The target is ribosome maturation factor RimM from Chloroflexota.

Target sequence: MRSTPPPDNSNVVIGQVLGVRGYAGFVRVRILTVLEDRFEEGKCVYIGDRQYWISEVENLTSNHGLLRFLGINTNEEAQILQGQWLTIPTGVGQNLDGDDYFHYQMVGLTVETEDGEVLGTIENIIETGSNDVYVVVGDTGEILLPAIGQVVKSIDLESKKMLVTLMNGMR

Starting minibinder sequence: DPVMRFVVRIAKGVPESEVEEKVKEAESFSREELESAIRALEFFRQFIDPGMPMYPAVKKHIRLLRELYERKQ

The predicted pose of the binder on its target:
């Protein structure tokens, strides 16, 4: 499959790789979000289920830009990204219309592991300047869950559920 | 769980100038409880931008809790 549809994991699409440019691993990206700060050096995006950190940005406009990702240094490496969607998790503060509403939507979600264990409900979101951290409160107490793709597997706002995988050190 | 409640209160924000007073709340923790709090805060710290004021405050919490841990029998 050379082109993939948007992922089903409740991530928000913020762009799409249109093609490889040059020999150093740059890709041309269509920008599909008004959140201009998502395409800055040091920010990360998901492509599929993997995170990619932006190492260089050139010719950024409201509609297009050239991006290079950390660890992708040749056009051959970059070609696997062609046609793919750039996304961010909805639980990390993605906001299209107003800043408070996405975090507000996260509060109250039931958090479950992939094995079916109910961890509790999100009561708070801690802004860390990097990855937000959810405060999940359940019958056994509180858990701090970082809003990263290794932990957050899906968010379903209709059923009000967040599916997670726990890492060592979370409890 | 008093340990995780303590950790969550720190994670929500404690000014660096108040860290020593906050750590006194952990003086009643057992060595095992202190170890758990330290482990949780070390995990949390890795997700904080080092340029944020909370970063040095969390690091100071961890340092003082380790000192308390070493004084416990």
């Amino acid at each position: 499959m050379r082109s993939t549809p948007p992922p089903d994991n409740s991530n928000v699409v913020i762009g799409q790789v249109l093609g490889v440019r040059g020999y150093a691993g740059f890709v041309r990206v269509r920008i599909l979000t008004v959140l201009e700060d998502r395409f800055e050096e040091g920010k990360c995006v998901y492509i599929g289920d993997r995170q990619y950190w932006i190492s260089e940005v050139e010719n950024l406009t409201s509609n297009h830009g050239l991006l290079r990702f950390l660890g992708i240094n040749t056009n051959e490496e970059a070609q696997i990204l062609q046609g793919q969607w750039l996304t961010i998790p909805t639980g990390v503060g993605q906001n299209l219309d107003g800043d408070d509403y996405f975090h507000y939507q996260m509060v109250g979600l039931t958090v479950e592991t992939e094995d079916g264990e109910v961890l509790g409900t999100i009561e708070n979101i801690i802004e860390t300047g990097s990855n937000d951290v959810y405060v999940v409160v359940g019958d056994t107490g509180e858990i701090l869950l970082p809003a990263i793709g290794q932990v957050v597997k899906s968010i379903d706002l209709e059923s009000k559920k967040m599916l997670v995988t726990l890492m060592n050190g979370m409890r | 769980d008093p340990v995780m409640r303590f950790v969550v209160r720190i994670a929500k924000g404690v000014p660096e100038s108040e860290v020593e007073e906050k750590v006194k709340e952990a003086e009643s923790f057992s060595r095992e409880e202190l170890e758990s709090a330290i482990r949780a805060l070390e995990f949390f710290r890795q997700f904080i931008d080092p340029g944020m004021p909370m970063y040095p405050a969390v690091k100071k919490h961890i340092r003082l809790l380790r000192e308390l841990y070493e004084r416990k029998q």

All structures and binding outcomes described here are computed predictions, not measurements.

## Variant 1: reversing a charge

Binder Lys12, in helix 1, rests against target Asn124 and Ile126. What does p.Lys12Glu do?

Prediction: Predicted affinity rises, and this variant becomes the template, the design on which further mutations are made. Glu12 still touches Ile126 and hydrogen-bonds to Asn124, while binder Arg5 gains a salt bridge with target Glu142. Both polar links probably help.

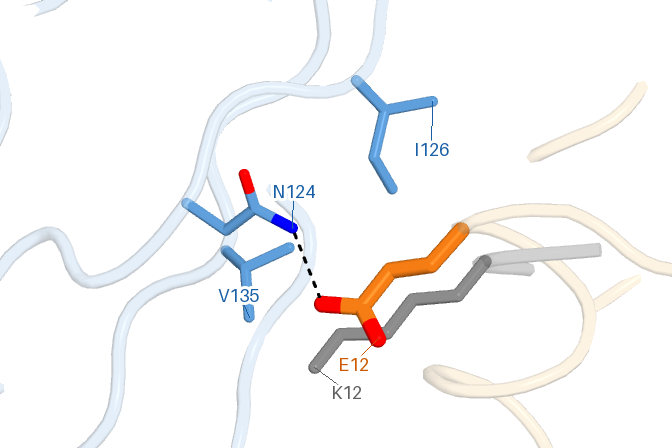
p.Lys12Glu beside target Asn124, Ile126 and Val135, with the old side chain gray, the new one orange and target residues blue. Throughout, dashed lines are the polar contacts of just the one model drawn; the text follows the consensus of the predictions, so the two can differ.

## Variant 2: two amides

Binder Ala40, in helix 3, has no lasting target contact; loop residue Asp49 pairs backbones with target Thr128 and touches Gly129. How does p.Ala40Gln/p.Asp49Asn fare?

Prediction: The variant is predicted to bind more tightly, and both mutations enter the template. Gln40 hydrogen-bonds to the backbone of target Gly169, Asn49 adds a bond to that of Gly129, and binder Phe47 now reaches target Asn131. Either amide, or both, could be responsible.

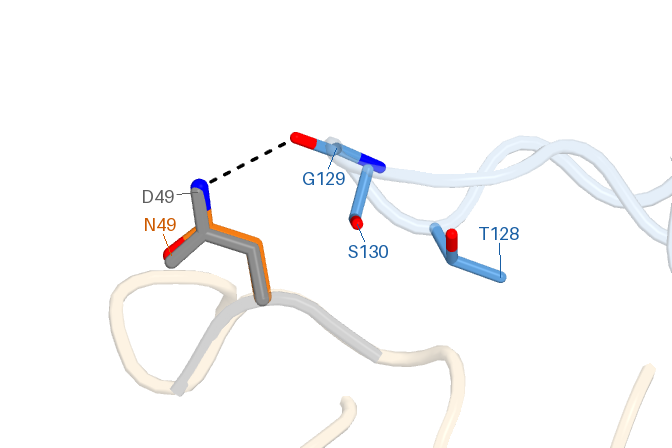
p.Asp49Asn beside target Thr128, Gly129 and Ser130.

## Variant 3: two aromatic rings

Binder Val8, in helix 1, nestles against target Val135, Glu142 and Leu144, while binder loop residue Ile48 meets target Thr128. What follows from p.Val8Tyr/p.Ile48Phe?

Prediction: Predicted affinity falls sharply, so the template stays. The binder cannot be placed reliably. Either ring may crowd a site fitted to a smaller side chain.

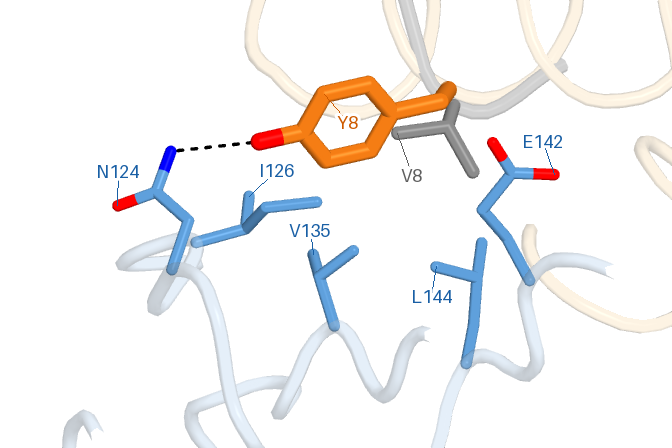
p.Val8Tyr with target Val135, Glu142, Leu144 and their neighbours.

## Variant 4: a charge in the loop

Binder Met52 lies against target Thr128 and Gly129. Does p.Met52Arg matter?

Prediction: The mutation is predicted to be tolerated, without a gain, and is not kept. Arg52 touches the same residues, its long hydrocarbon stem probably standing in for methionine.

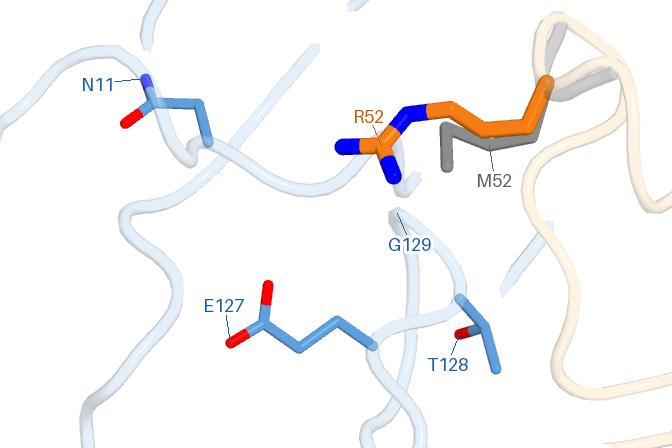
p.Met52Arg near target Thr128 and Gly129, with the old binder overlaid on the new pose.

## Variant 5: serine in helix 4

Binder Met54 also leans on target Thr128. What happens with p.Met54Ser?

Prediction: This variant is predicted to bind more weakly and is set aside. Ser54 makes no lasting target contact, and binder Phe47 loses target Asn131. Serine seems too short to help cover Thr128.

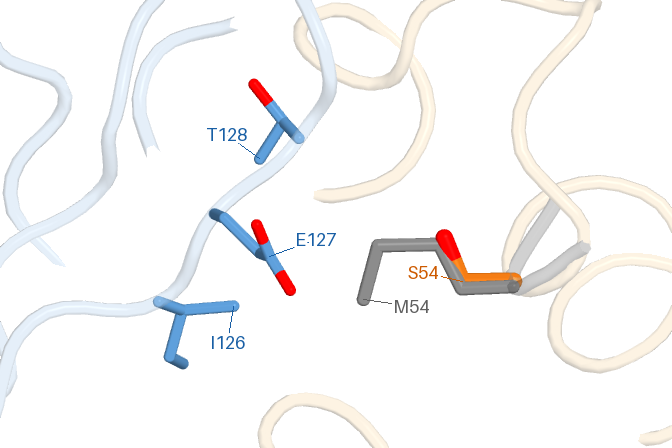
p.Met54Ser with target Ile126, Glu127 and Thr128.

## Variant 6: a ring at position 12

Binder Glu12 hydrogen-bonds to target Asn124 and touches Ile126. How does p.Glu12Phe compare?

Prediction: The swap is predicted to be highly damaging, and Glu12 stays. No dependable binding arrangement emerges. Phenylalanine cannot make glutamate's hydrogen bond and may be too bulky here.

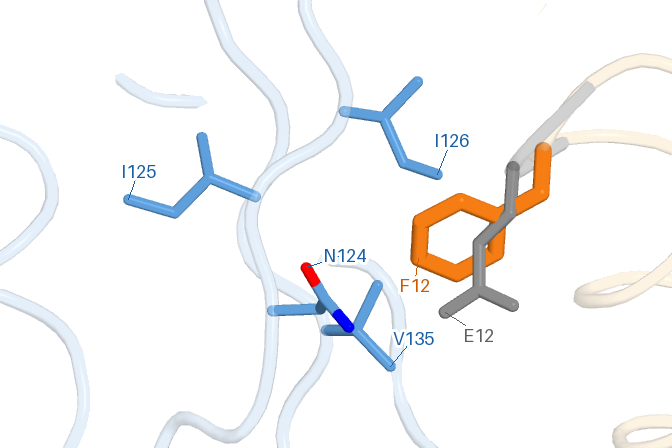
p.Glu12Phe with target Asn124, Ile125, Ile126 and Val135.

## Variant 7: positions 5 and 47

Binder Arg5, in helix 1, forms a salt bridge with target Glu142. Binder Phe47, in helix 3, contacts target Asn131, Pro146 and Ile148, and its backbone bonds to Thr128. What does p.Arg5Asn/p.Phe47Leu bring?

Prediction: Predicted affinity falls steeply, and neither mutation is kept. Asn5 hydrogen-bonds to Glu142 without pairing charges. Leu47 adds a backbone bond to target Ser130 but loses Asn131 and Ile148, and binder Met54 leaves Thr128. The lost charge, the reduced packing or both may be to blame.

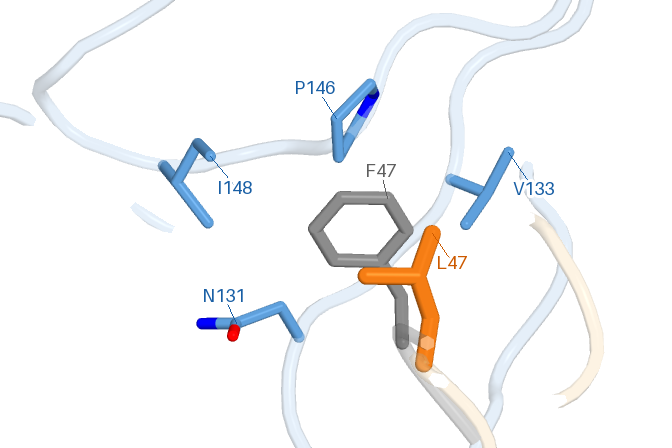
p.Phe47Leu with target Asn131, Val133, Pro146 and Ile148.

## Variant 8: an amide at position 48

Binder Ile48 sits against target Thr128. What is the effect of p.Ile48Asn, similar in size but polar?

Prediction: The variant is predicted to bind far more weakly and is dropped. Its position on the target is uncertain. Isoleucine probably offers Thr128 a nonpolar surface that an amide cannot.

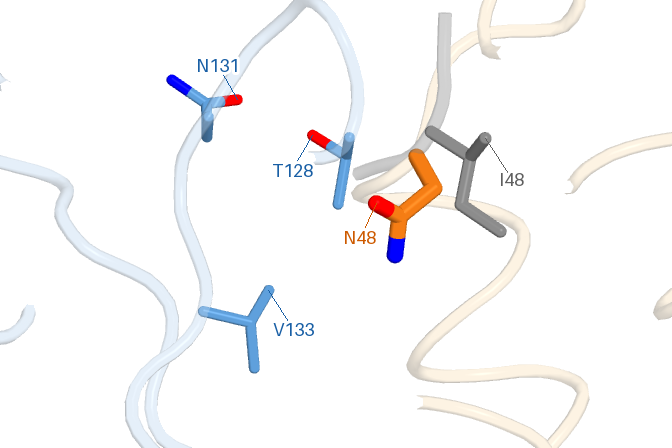
p.Ile48Asn overlaid on the template's pose, near target Thr128, Asn131 and Val133.

## Variant 9: adding a hydroxyl

The ring of binder Phe47 lies on target Asn131, Pro146 and Ile148. Does p.Phe47Tyr change anything?

Prediction: Predicted affinity holds about level, and the template keeps Phe47. Tyr47 preserves these contacts and the backbone bond to target Thr128, suggesting that the shared ring does the work.

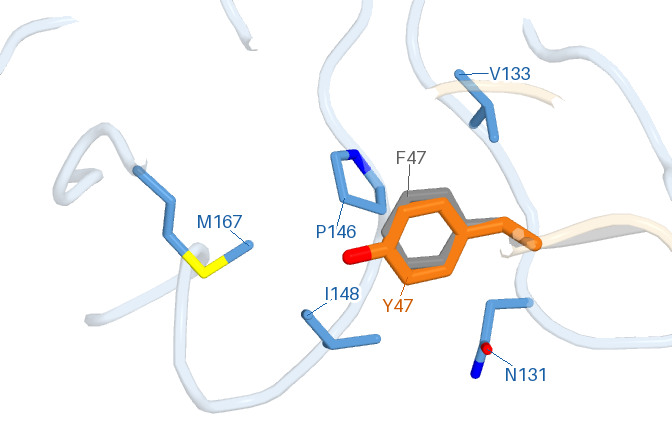
p.Phe47Tyr with target Asn131, Val133, Pro146, Ile148 and Met167.

## Variant 10: positions 8 and 52

Binder Val8 touches target Val135, Glu142 and Leu144, and binder Met52 covers target Thr128 and Gly129. How does p.Val8His/p.Met52Ser turn out?

Prediction: The pair is predicted to be severely damaging and is discarded. No trustworthy placement results. Histidine may suit valine's largely nonpolar site poorly, or serine may lack reach; their effects cannot be separated.

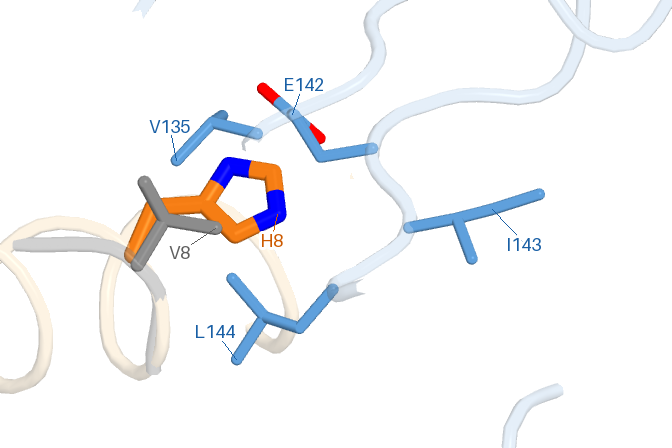
p.Val8His overlaid on the template's pose, near target Val135, Glu142 and Leu144.

## Variant 11: glutamine at position 44

From helix 3, binder Phe44 contacts target Ile126, Thr128, Val133 and Leu144. What does p.Phe44Gln do?

Prediction: Predicted affinity falls a long way, and Phe44 stays. The binder has no well-defined placement, plausibly because a polar amide cannot replace a ring on this mostly hydrophobic patch.

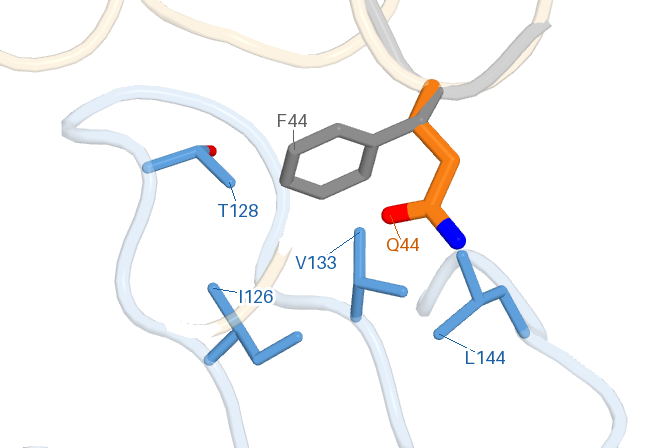
p.Phe44Gln overlaid on the template's pose, with target Ile126, Thr128, Val133 and Leu144.

## Variant 12: the amino terminus

Binder Asp1 only grazes target Thr140 and Glu142. Does removing its negative charge with p.Asp1Ala matter?

Prediction: The change is predicted to be tolerated but neutral, and is not adopted. Ala1 brushes Glu142, and binder Phe47 loses target Ile148. The terminus seems too peripheral to contribute much.

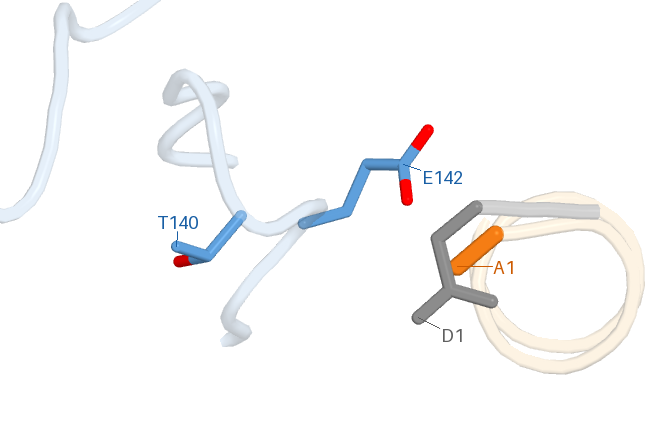
p.Asp1Ala beside target Thr140 and Glu142.

## Variant 13: positions 4 and 47

Binder Met4, in helix 1, rests on target Glu142, and binder Phe47 on target Asn131, Pro146 and Ile148. What comes of p.Met4Lys/p.Phe47Tyr?

Prediction: The variant is predicted to bind more weakly, leaving the template unchanged. Lys4 merely skims target Thr140, Glu142 and Arg171, Tyr47 keeps the ring's contacts, and binder Ala11 gains target Leu144. Since Tyr47 alone is neutral, Lys4 is the likely cause, giving up packing without gaining a salt bridge.

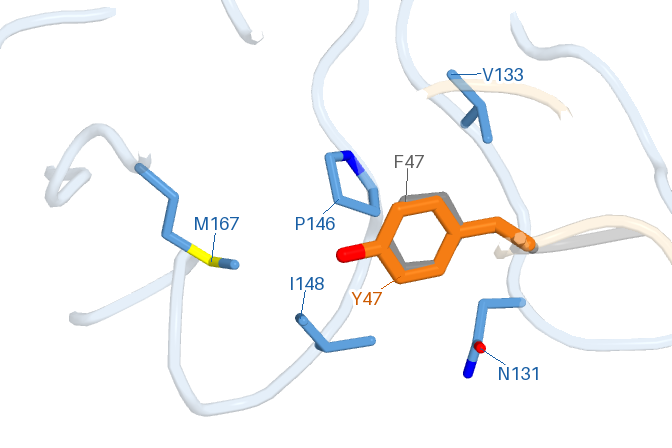
p.Phe47Tyr in the double variant, with target Asn131, Val133, Pro146, Ile148 and Met167.

## Variant 14: alanine at position 48

Binder Ile48 has target Thr128 as its partner. How does the smaller, still nonpolar p.Ile48Ala fare?

Prediction: It is predicted to be very damaging and is not kept. Ala48 still touches Thr128, but binder Met52 and Met54 no longer do, and binder Phe47 loses target Asn131. Isoleucine's bulk may brace this whole region.

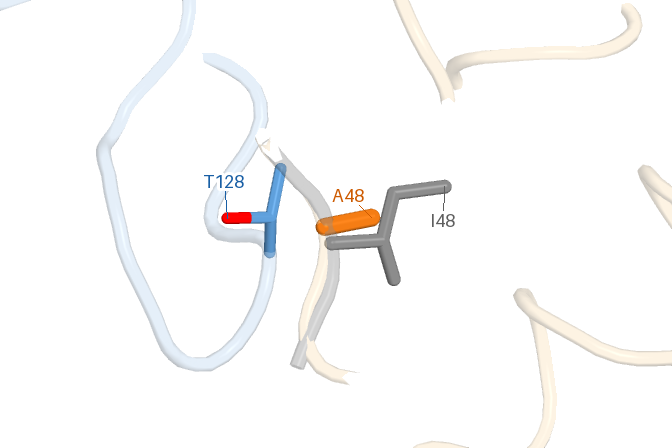
p.Ile48Ala beside target Thr128.

## Variant 15: positions 12 and 43

Binder Glu12 engages target Asn124 and Ile126, while binder Phe43, in helix 3, lies against target Pro146 and Met170. What follows from p.Glu12Gln/p.Phe43Ala?

Prediction: Much weaker binding is predicted, so the template stands. Gln12 keeps Ile126 but loses the hydrogen bond to Asn124, Ala43 has no persistent target contact, and binder Phe47 loses target Asn131. Either mutation could account for the fall.

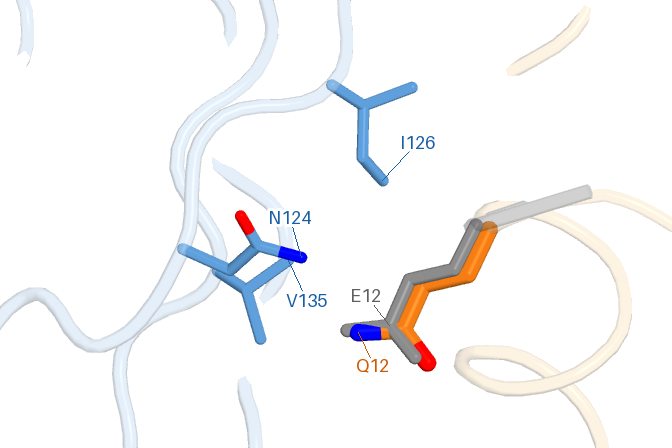
p.Glu12Gln with target Asn124, Ile126 and Val135.

## Variant 16: lysine in helix 3

Binder Ser36 makes no sustained contact with the target. What does p.Ser36Lys do?

Prediction: The mutation is predicted to be advantageous and joins the template. Lys36 makes no sustained target contact either, so its contacts do not explain the gain.

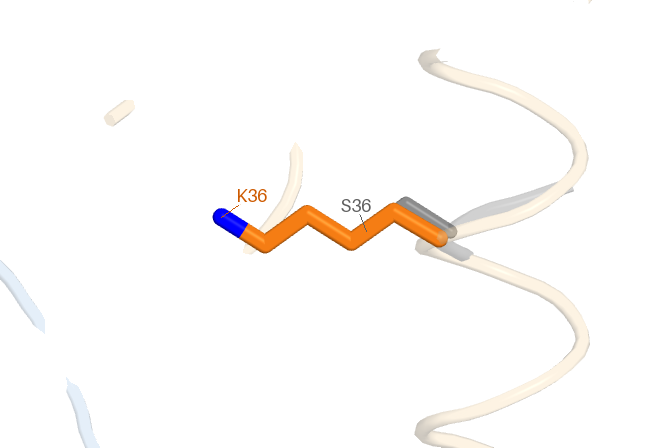
p.Ser36Lys, with no target residue near enough to draw.

## What RimM wants from a binder

The best design carries p.Lys12Glu/p.Ser36Lys/p.Ala40Gln/p.Asp49Asn and is predicted to bind far more tightly than the starting one.

Final sequence: DPVMRFVVRIAEGVPESEVEEKVKEAESFSREELEKAIRQLEFFRQFINPGMPMYPAVKKHIRLLRELYERKQ

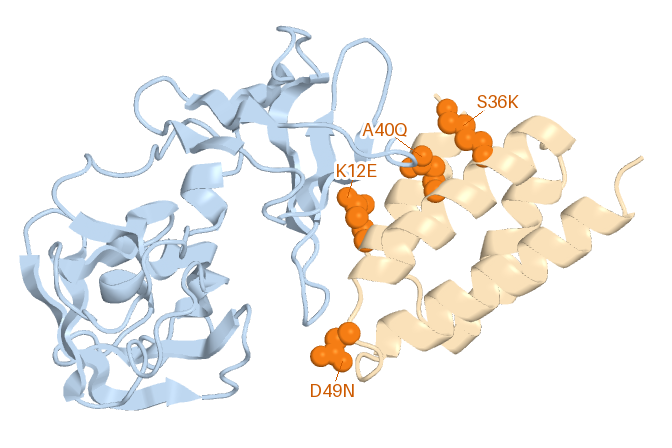
The final complex, with the target pale blue, the binder pale orange and the mutated side chains as orange spheres.

The predictions favor a closely fitted nonpolar centre. Binder Phe44 covers target Ile126, Val133 and Leu144, with compact binder Val8 on target Val135. Binder Phe43 and a ring at position 47, phenylalanine or tyrosine, meet target Pro146. Around target Thr128, the binder does best with bulky Ile48, long Met54, and methionine or arginine at 52.

Around that centre, the predictions favor polar partners: binder Glu12 for target Asn124, binder Arg5 for target Glu142, and binder Gln40 and Asn49, tested together, for the target backbone at Gly169 and Gly129. Binder Lys36 is also favored, for unclear reasons.

In the binder, they disfavor glutamine at 44, a small or polar residue at 48, serine at 54, phenylalanine at 12 and probably lysine at 4. Rings at 8 and shorter side chains at 5, 43, 47 or 52 also look risky, though that evidence comes only from paired mutations.